Client: The target is a PqqD family protein from Frigoribacterium, with this sequence: MTDGEGTGRGPGEGRVAPAAGGPGAPGGRGAPTVDGRLVVRVSPRVAVARDGDALVVAQLDRSALRRLEGTAAELWARLDGVAAVDDLVDASLADHPGADPAAVREQVAAFVDQLLAEGLVERAERA

The starting minibinder is: VERDREYREKARYIADIAEEIKKKHPDLKALTEEEVDRAIREEIRRFGVPEKYRPWVLENLRAIIKELRR

Predicted starting complex, target first:
Amino acid sequence: MTDGEGTGRGPGEGRVAPAAGGPGAPGGRGAPTVDGRLVVRVSPRVAVARDGDALVVAQLDRSALRRLEGTAAELWARLDGVAAVDDLVDASLADHPGADPAAVREQVAAFVDQLLAEGLVERAERA
Amino acid sequence: VERDREYREKARYIADIAEEIKKKHPDLKALTEEEVDRAIREEIRRFGVPEKYRPWVLENLRAIIKELRR
């Protein structure tokens, strides 16, 4: 894997793959379960507070809270209920020339999946 | 549409109050836990947060301000 985090961010919060040998770690690298056609939007149950270039996002129903920085904050800004995961990947690749397309797709899909699991975003139907 | 309108209103109060506290207290780290709690309660009153939302709004603001103080 040669796409050593072109943004200069380390293993990004909430995006780190499970440690080697973790429970149920796939022998081969499994694709995320998120469909590229999936559209998500920020949940109406989320409050956002700015902290400089970072965002603090809180899921008010579950008391779940995340701090989003760098690439995560950039992706969050695109979660408008219109852009599909494929569109998010395309935008991320355009913003990061030289990034490995497969790695970017995996990172975006994992990010969206995590946000769904935490209730920070919800599925939106395509228009 | 079920509870979405109510949560949107609550989320708006939380975001607006957090921003006001940051504005009034540029150095959040300098506040004690008691001072943070007092600031939150004062802004809840000033913003006219409906009574039924106040415990929940207070709890979430505590968590958000704690993270902002990080």
């Amino acid at each position: 894997m040669t796409d050593g985090e072109g943004t200069g961010r380390g293993p990004g919060e909430g995006r780190v793959a499970p440690a080697a040998g973790g429970p149920g770690a796939p022998g081969g690298r499994g694709a995320p379960t998120v469909d590229g056609r999936l559209v998500v939007r920020v949940s109406p149950r989320v409050a956002v507070a700015r902290d400089g270039d970072a965002l603090v996002v809180a899921q008010l129903d579950r008391s779940a809270l995340r701090r989003l920085e760098g690439t995560a904050a950039e992706l969050w800004a695109r979660l408008d209920g219109v852009a599909a995961v494929d569109d998010l990947v395309d935008a991320s690749l355009a913003d990061h020339p030289g990034a490995d397309p497969a790695a970017v797709r995996e990172q975006v899909a994992a990010f969206v999946d995590q946000l769904l699991a935490e209730g920070l975003v919800e599925r939106a139907e395509r228009a | 549409v079920e509870r979405d309108r109510e949560y949107r209103e609550k989320a708006r109060y939380i975001a607006d109050i957090a921003e006001e506290i940051k504005k009034k207290h540029p150095d959040l780290k300098a506040l004690t836990e008691e001072e943070v709690d007092r600031a939150i309660r004062e802004e809840i009153r000033r913003f006219g947060v409906p009574e039924k939302y106040r415990p929940w709004v207070l709890e979430n603001l505590r968590a958000i301000i704690k993270e902002l103080r990080r």

Consultant: Every structure and outcome here comes from computation, and none has been measured.

Client: What does I14F do in the binder's first helix?

Consultant: It comes out behind in the prediction. Ile14 rests against the target's Ala47 and Leu60, but with phenylalanine the binder cannot be placed reliably. The ring may be too bulky for that spot. The starting design remains the template, the best so far, on which the next variant is built.

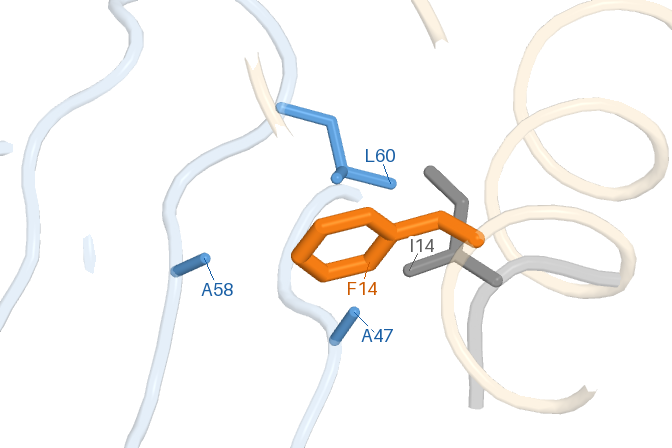
I14F is shown with the old side chain in gray, the new one in orange, and the target's Ala47, Ala58 and Leu60 in blue. Throughout, dashed lines are the polar contacts of just the one model drawn; some don't hold up in repeat predictions, and the text doesn't count them.

Client: And Y7R, in the same helix?

Consultant: This variant falls behind the template. Tyr7 lies against the target's Arg45 and Asp61 and hydrogen bonds to the latter, whereas the arginine variant has no dependable pose. A positive charge beside the target's Arg45 may be unwelcome.

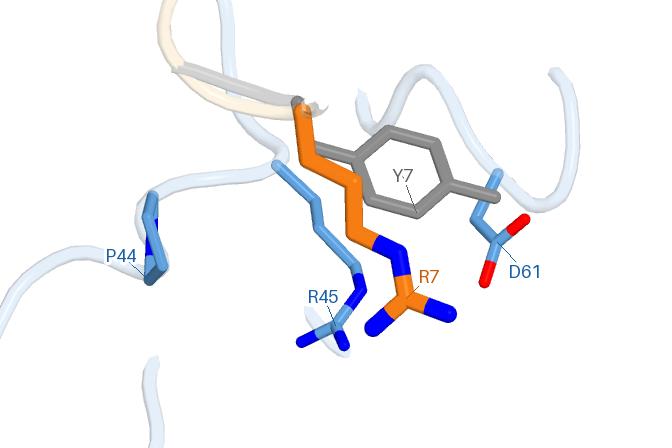
Y7R is laid onto the earlier design's pose, with the target's Pro44, Arg45 and Asp61.

Client: How does K10M fare, a turn further along?

Consultant: It comes out far ahead in the prediction and becomes the template. Lys10 has no lasting contact with the target, and Met10 only grazes the target's Leu60. Elsewhere, the binder's Tyr7 gains packing against that leucine, and its Ile64 against the target's Val56. Replacing a charge with a flexible nonpolar side chain may help the binder settle around Leu60, since methionine's own contact seems too light to explain so much.

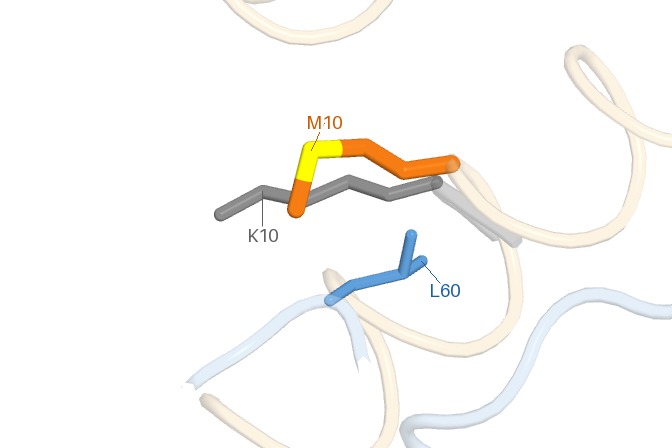
K10M is shown with the target's Leu60.

Client: What about W56N, in the third helix?

Consultant: The prediction puts it far ahead, so it joins K10M in the template. In the starting design, Trp56 lies against the target's Leu60 and hydrogen bonds to its backbone, but once Met10 is present it has no steady contact. Asn56 restores that bond, and the binder's Arg8 gains a backbone-to-backbone hydrogen bond with the target's Pro44. A small amide probably reaches the target's backbone more easily here than a large indole.

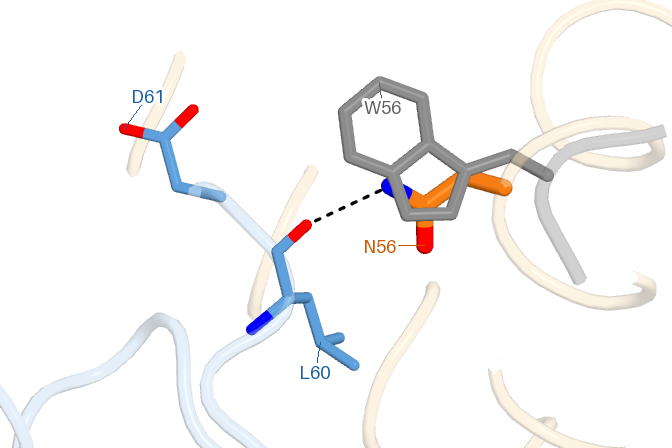
W56N appears with the target's Leu60 and Asp61.

Client: What happens with E19Q, in the first helix?

Consultant: It comes out about level and is not kept. Glu19 only brushes the target's Arg50, and Gln19 has no consistent partner. Elsewhere, the binder's Lys22 gains a salt bridge to the target's Asp51, and the binder's Glu67 meets the target's Arg67, without a clear predicted benefit.

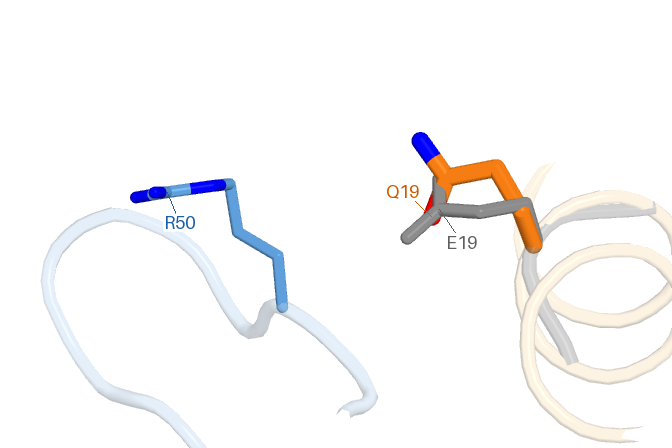
E19Q is shown with the target's Arg50, the old binder laid onto the new pose.

Client: And if the binder's position 56 changes again, with N56Y?

Consultant: That drops behind, so asparagine stays. Asn56 hydrogen bonds to the backbone of the target's Leu60, while Tyr56 makes no sustained contact. Tyrosine, like tryptophan, can donate a hydrogen bond, but with Met10 present neither large side chain seems to place its donor suitably.

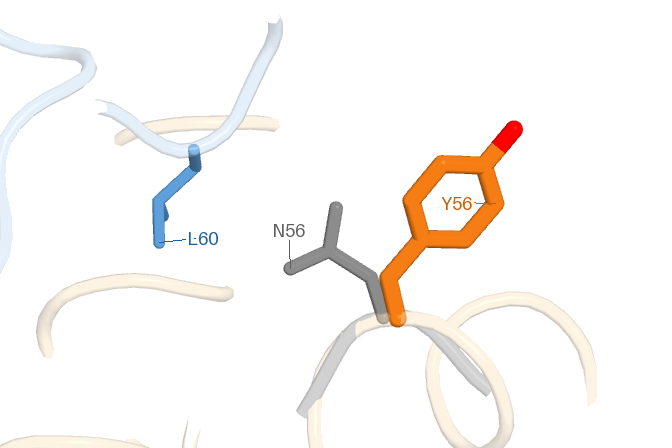
N56Y is drawn with the target's Leu60.

Client: How does Y7E compare?

Consultant: It finishes roughly even, and the template keeps Tyr7. Glu7 stays against the target's Arg45 and forms a salt bridge with it, but gives up tyrosine's contacts with Leu60 and Asp61. The binder's Met10 now packs against the target's Leu60, its Asn60 bonds to that leucine's backbone, and its Glu59 meets the target's Arg62. Meanwhile, the binder's Arg8 loses its bond to the target's Pro44, and its Ile14 loses contact with the leucine. The gains and losses appear to cancel. Together with Y7R, this suggests that the site accepts negative charge more readily than positive.

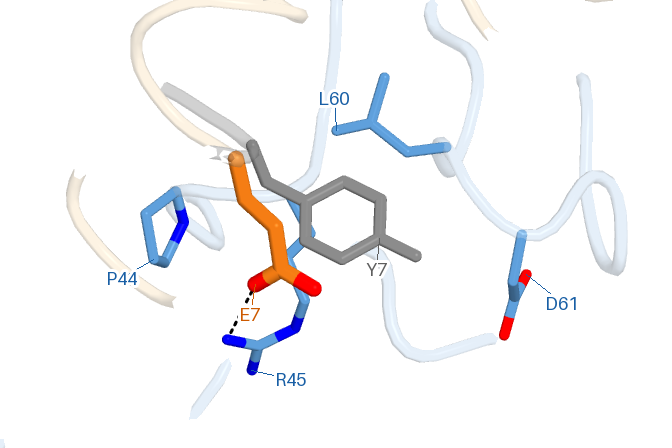
Y7E is shown with the target's Pro44, Arg45, Leu60 and Asp61.

Client: What does E59A do in the third helix?

Consultant: The prediction is essentially unchanged, and so the template stands. Neither Glu59 nor Ala59 holds a steady contact with the target, which probably explains why removing the charge matters little.

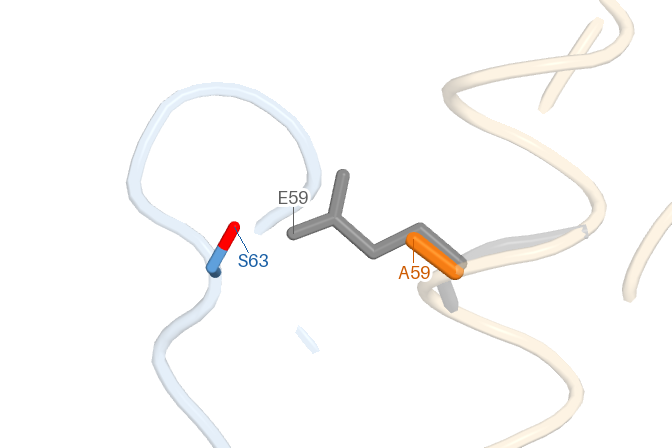
E59A appears with the target's Ser63.

Client: And its neighbor, N60E?

Consultant: It comes out about even and is not carried forward. Both Asn60 and Glu60 lean on the target's Leu60. The binder's Asn56 loses its hydrogen bond to that leucine, while its Glu67 gains contact with the target's Arg67. These may offset each other, or that hydrogen bond may be only part of what Asn56 offers.

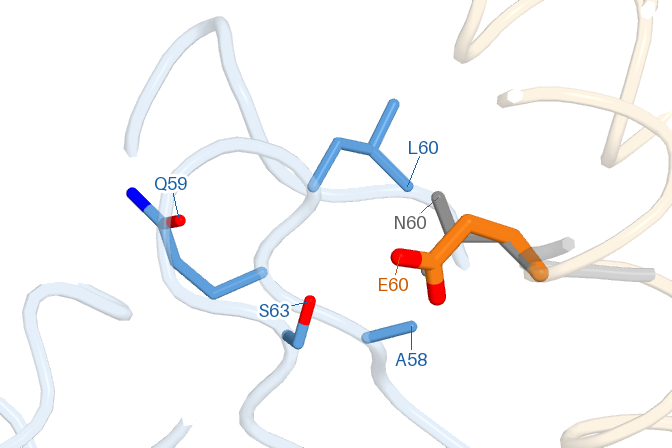
N60E is drawn with the target's Ala58, Gln59, Leu60 and Ser63.

Client: What about K22R, in the first helix?

Consultant: The variant runs level with the template, so Lys22 remains. Lysine hydrogen bonds to the backbone of Arg50, in a target strand. Arginine keeps that bond and adds packing and a salt bridge with the target's Asp51. Either long, positive donor appears to serve, and the extra charge pair brings no evident advantage.

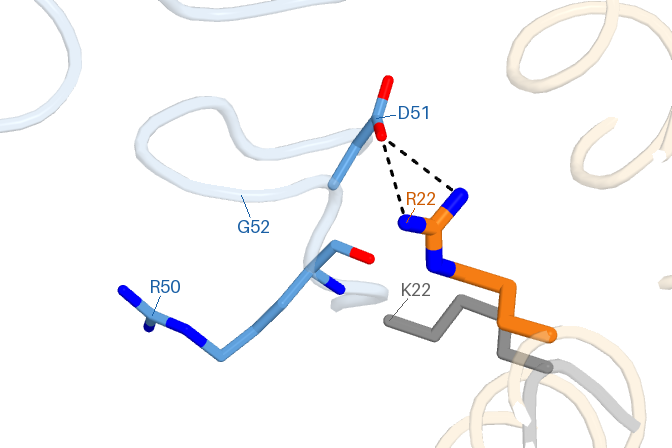
K22R is shown with the target's Arg50, Asp51 and Gly52.

Client: How does E67Y do, near the end of the third helix?

Consultant: It lands behind in the prediction and is dropped. The binder's Glu67 lies against the target's Val56 and Leu65. Tyr67 keeps both contacts and also reaches the target's Arg67, so the contacts do not explain the setback.

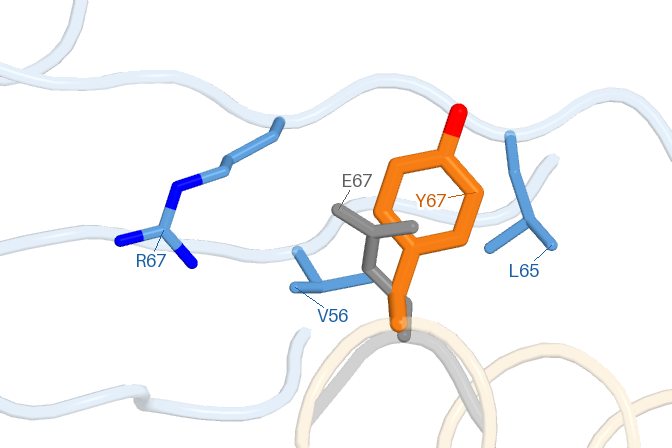
E67Y appears with the target's Val56, Leu65 and Arg67.

Client: And V1S, in the loop at the binder's N terminus?

Consultant: This one comes out ahead and enters the template alongside K10M and W56N. Val1 has no stable contact, and Ser1 just skims the target's Arg45. A small polar residue may suit a chain end near a charged side chain better than valine does, but so faint a contact leaves the reason uncertain.

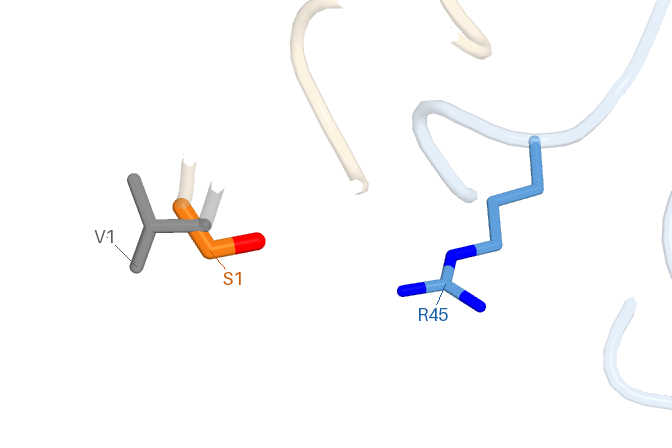
V1S is drawn with the target's Arg45.

Client: What happens with I14Y?

Consultant: It falls far behind, and isoleucine stays. The template's Ile14 sits against the target's Ala47 and Leu60, while the tyrosine variant yields no trustworthy placement. Both aromatic replacements fare poorly, which suggests limited room on this nonpolar patch. Tyrosine's hydroxyl could also be costly to bury.

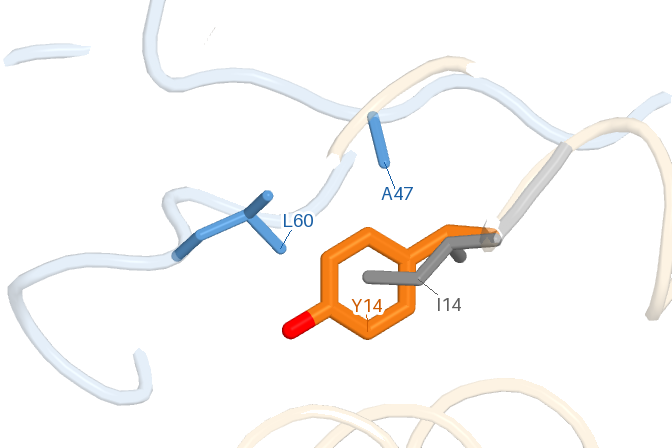
I14Y is laid onto the earlier design's pose, with the target's Ala47 and Leu60.

Client: How about K22W?

Consultant: The prediction places it far behind the template. Lys22's hydrogen bond to the backbone of the target's Arg50 disappears, and Trp22 makes only glancing contact with the target's Asp51. The binder's Leu68 gains packing against the target's Val56, but that does not compensate. Since arginine keeps the bond and holds level, a flexible, positive donor seems important here.

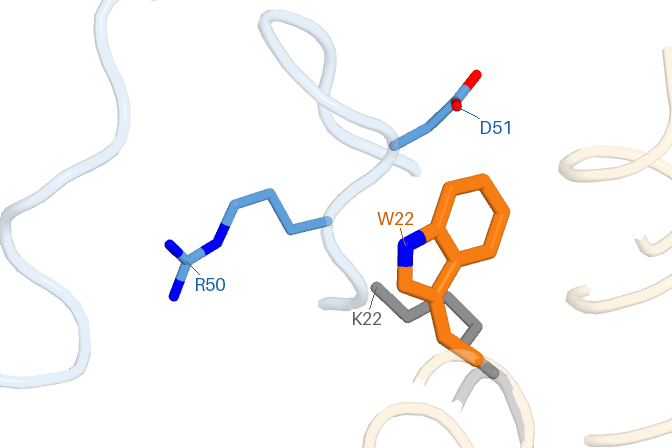
K22W is shown with the target's Arg50 and Asp51.

Client: What does R8Y do in the first helix?

Consultant: It is about a tie, so Arg8 stays. Tyr8 loses arginine's packing against the target's Pro44 but preserves the hydrogen bond to it. That bond joins two backbones, which may be why such a different side chain is tolerated.

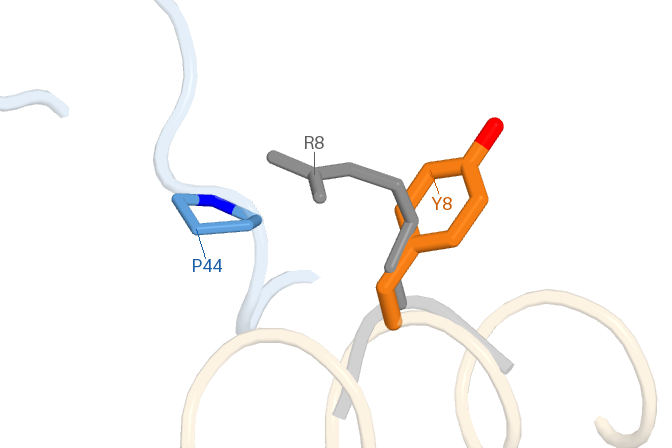
R8Y appears with the target's Pro44.

Client: And E19Q, now on the template carrying Ser1?

Consultant: Once more it comes out level and is left out. Glu19's faint contact with the target's Arg50 goes, and Gln19 finds no steady replacement. The charge at this position appears to contribute little in either template.

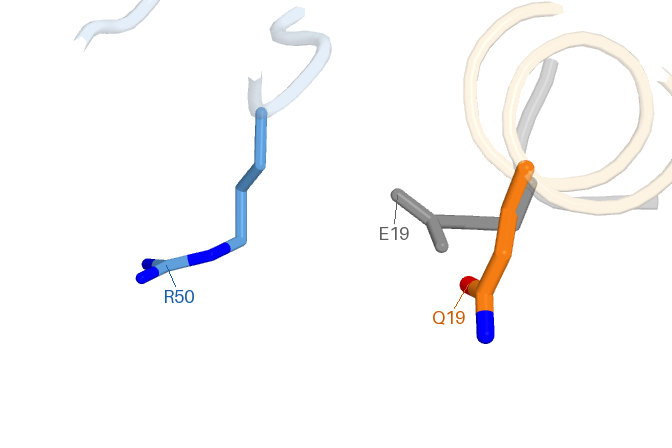
E19Q is drawn with the target's Arg50.

Client: What about A11I, in the middle of the first helix?

Consultant: It comes out far behind in the prediction and is not kept. Ala11 sits against the target's Ala47. Ile11 also touches the target's Arg45, Val46 and Leu60, but the binder's Asp4 loses its packing against the target's Pro44. The branched side chain probably wedges the helix away from a strand that alanine lets it approach closely, so touching more residues need not mean a better fit.

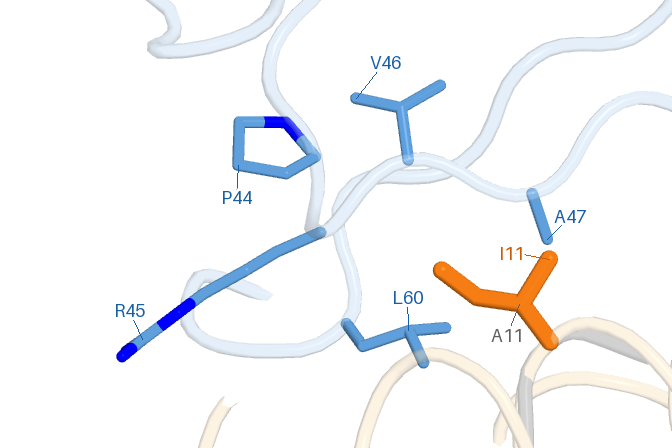
A11I is shown with the target's Pro44, Arg45, Val46, Ala47 and Leu60, the old binder laid onto the new pose.

Client: Which design is best overall?

Consultant: V1S/K10M/W56N, which comes out far ahead of the start and has a confidently predicted interface. Its sequence is: SERDREYREMARYIADIAEEIKKKHPDLKALTEEEVDRAIREEIRRFGVPEKYRPNVLENLRAIIKELRR

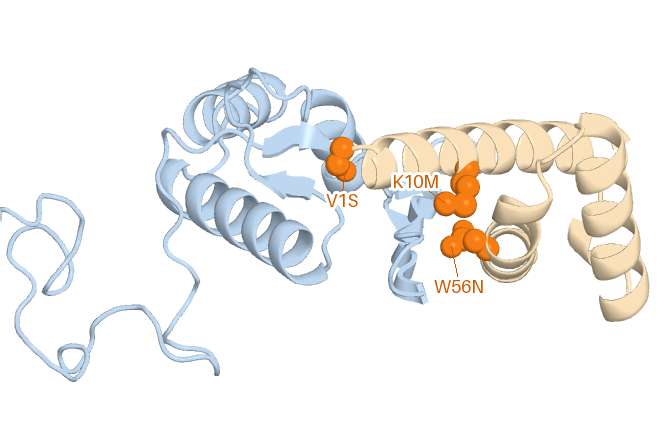
The whole V1S/K10M/W56N complex is shown with the target in pale blue, the binder in pale orange, and the side chains that differ from the start as orange spheres.

Client: So what does this target want from a binder?

Consultant: The predictions favor two helices fitting closely against the target's strands and around its loop residue Leu60. On the binder's first helix, that means small Ala11 and aliphatic Ile14 over the target's Ala47, with nonpolar Met10 near Leu60. Position 22 favors lysine or arginine, bonding to the backbone of the target's Arg50, and position 7 accepts tyrosine or glutamate beside the target's Arg45. The binder's Asp4, never varied, forms a salt bridge with that arginine, while position 8 bonds through its backbone to the target's Pro44. Serine is preferred to valine at the N terminus.

On the third helix, the predictions favor compact, polar Asn56 at the backbone of the target's Leu60, with asparagine or glutamate at binder position 60. The binder's Ile64, Glu67 and Leu68 together cover the target's Asp51, Val56, Ala58 and Leu65, although Ile64 and Leu68 have no variants for comparison.

For predicted binding, the things to avoid in the binder are extra bulk at 11, aromatic rings at 14 or 56, tryptophan at 22, arginine at 7 and tyrosine at 67. The mutations tried at 8, 19, 59 and 60 make little difference.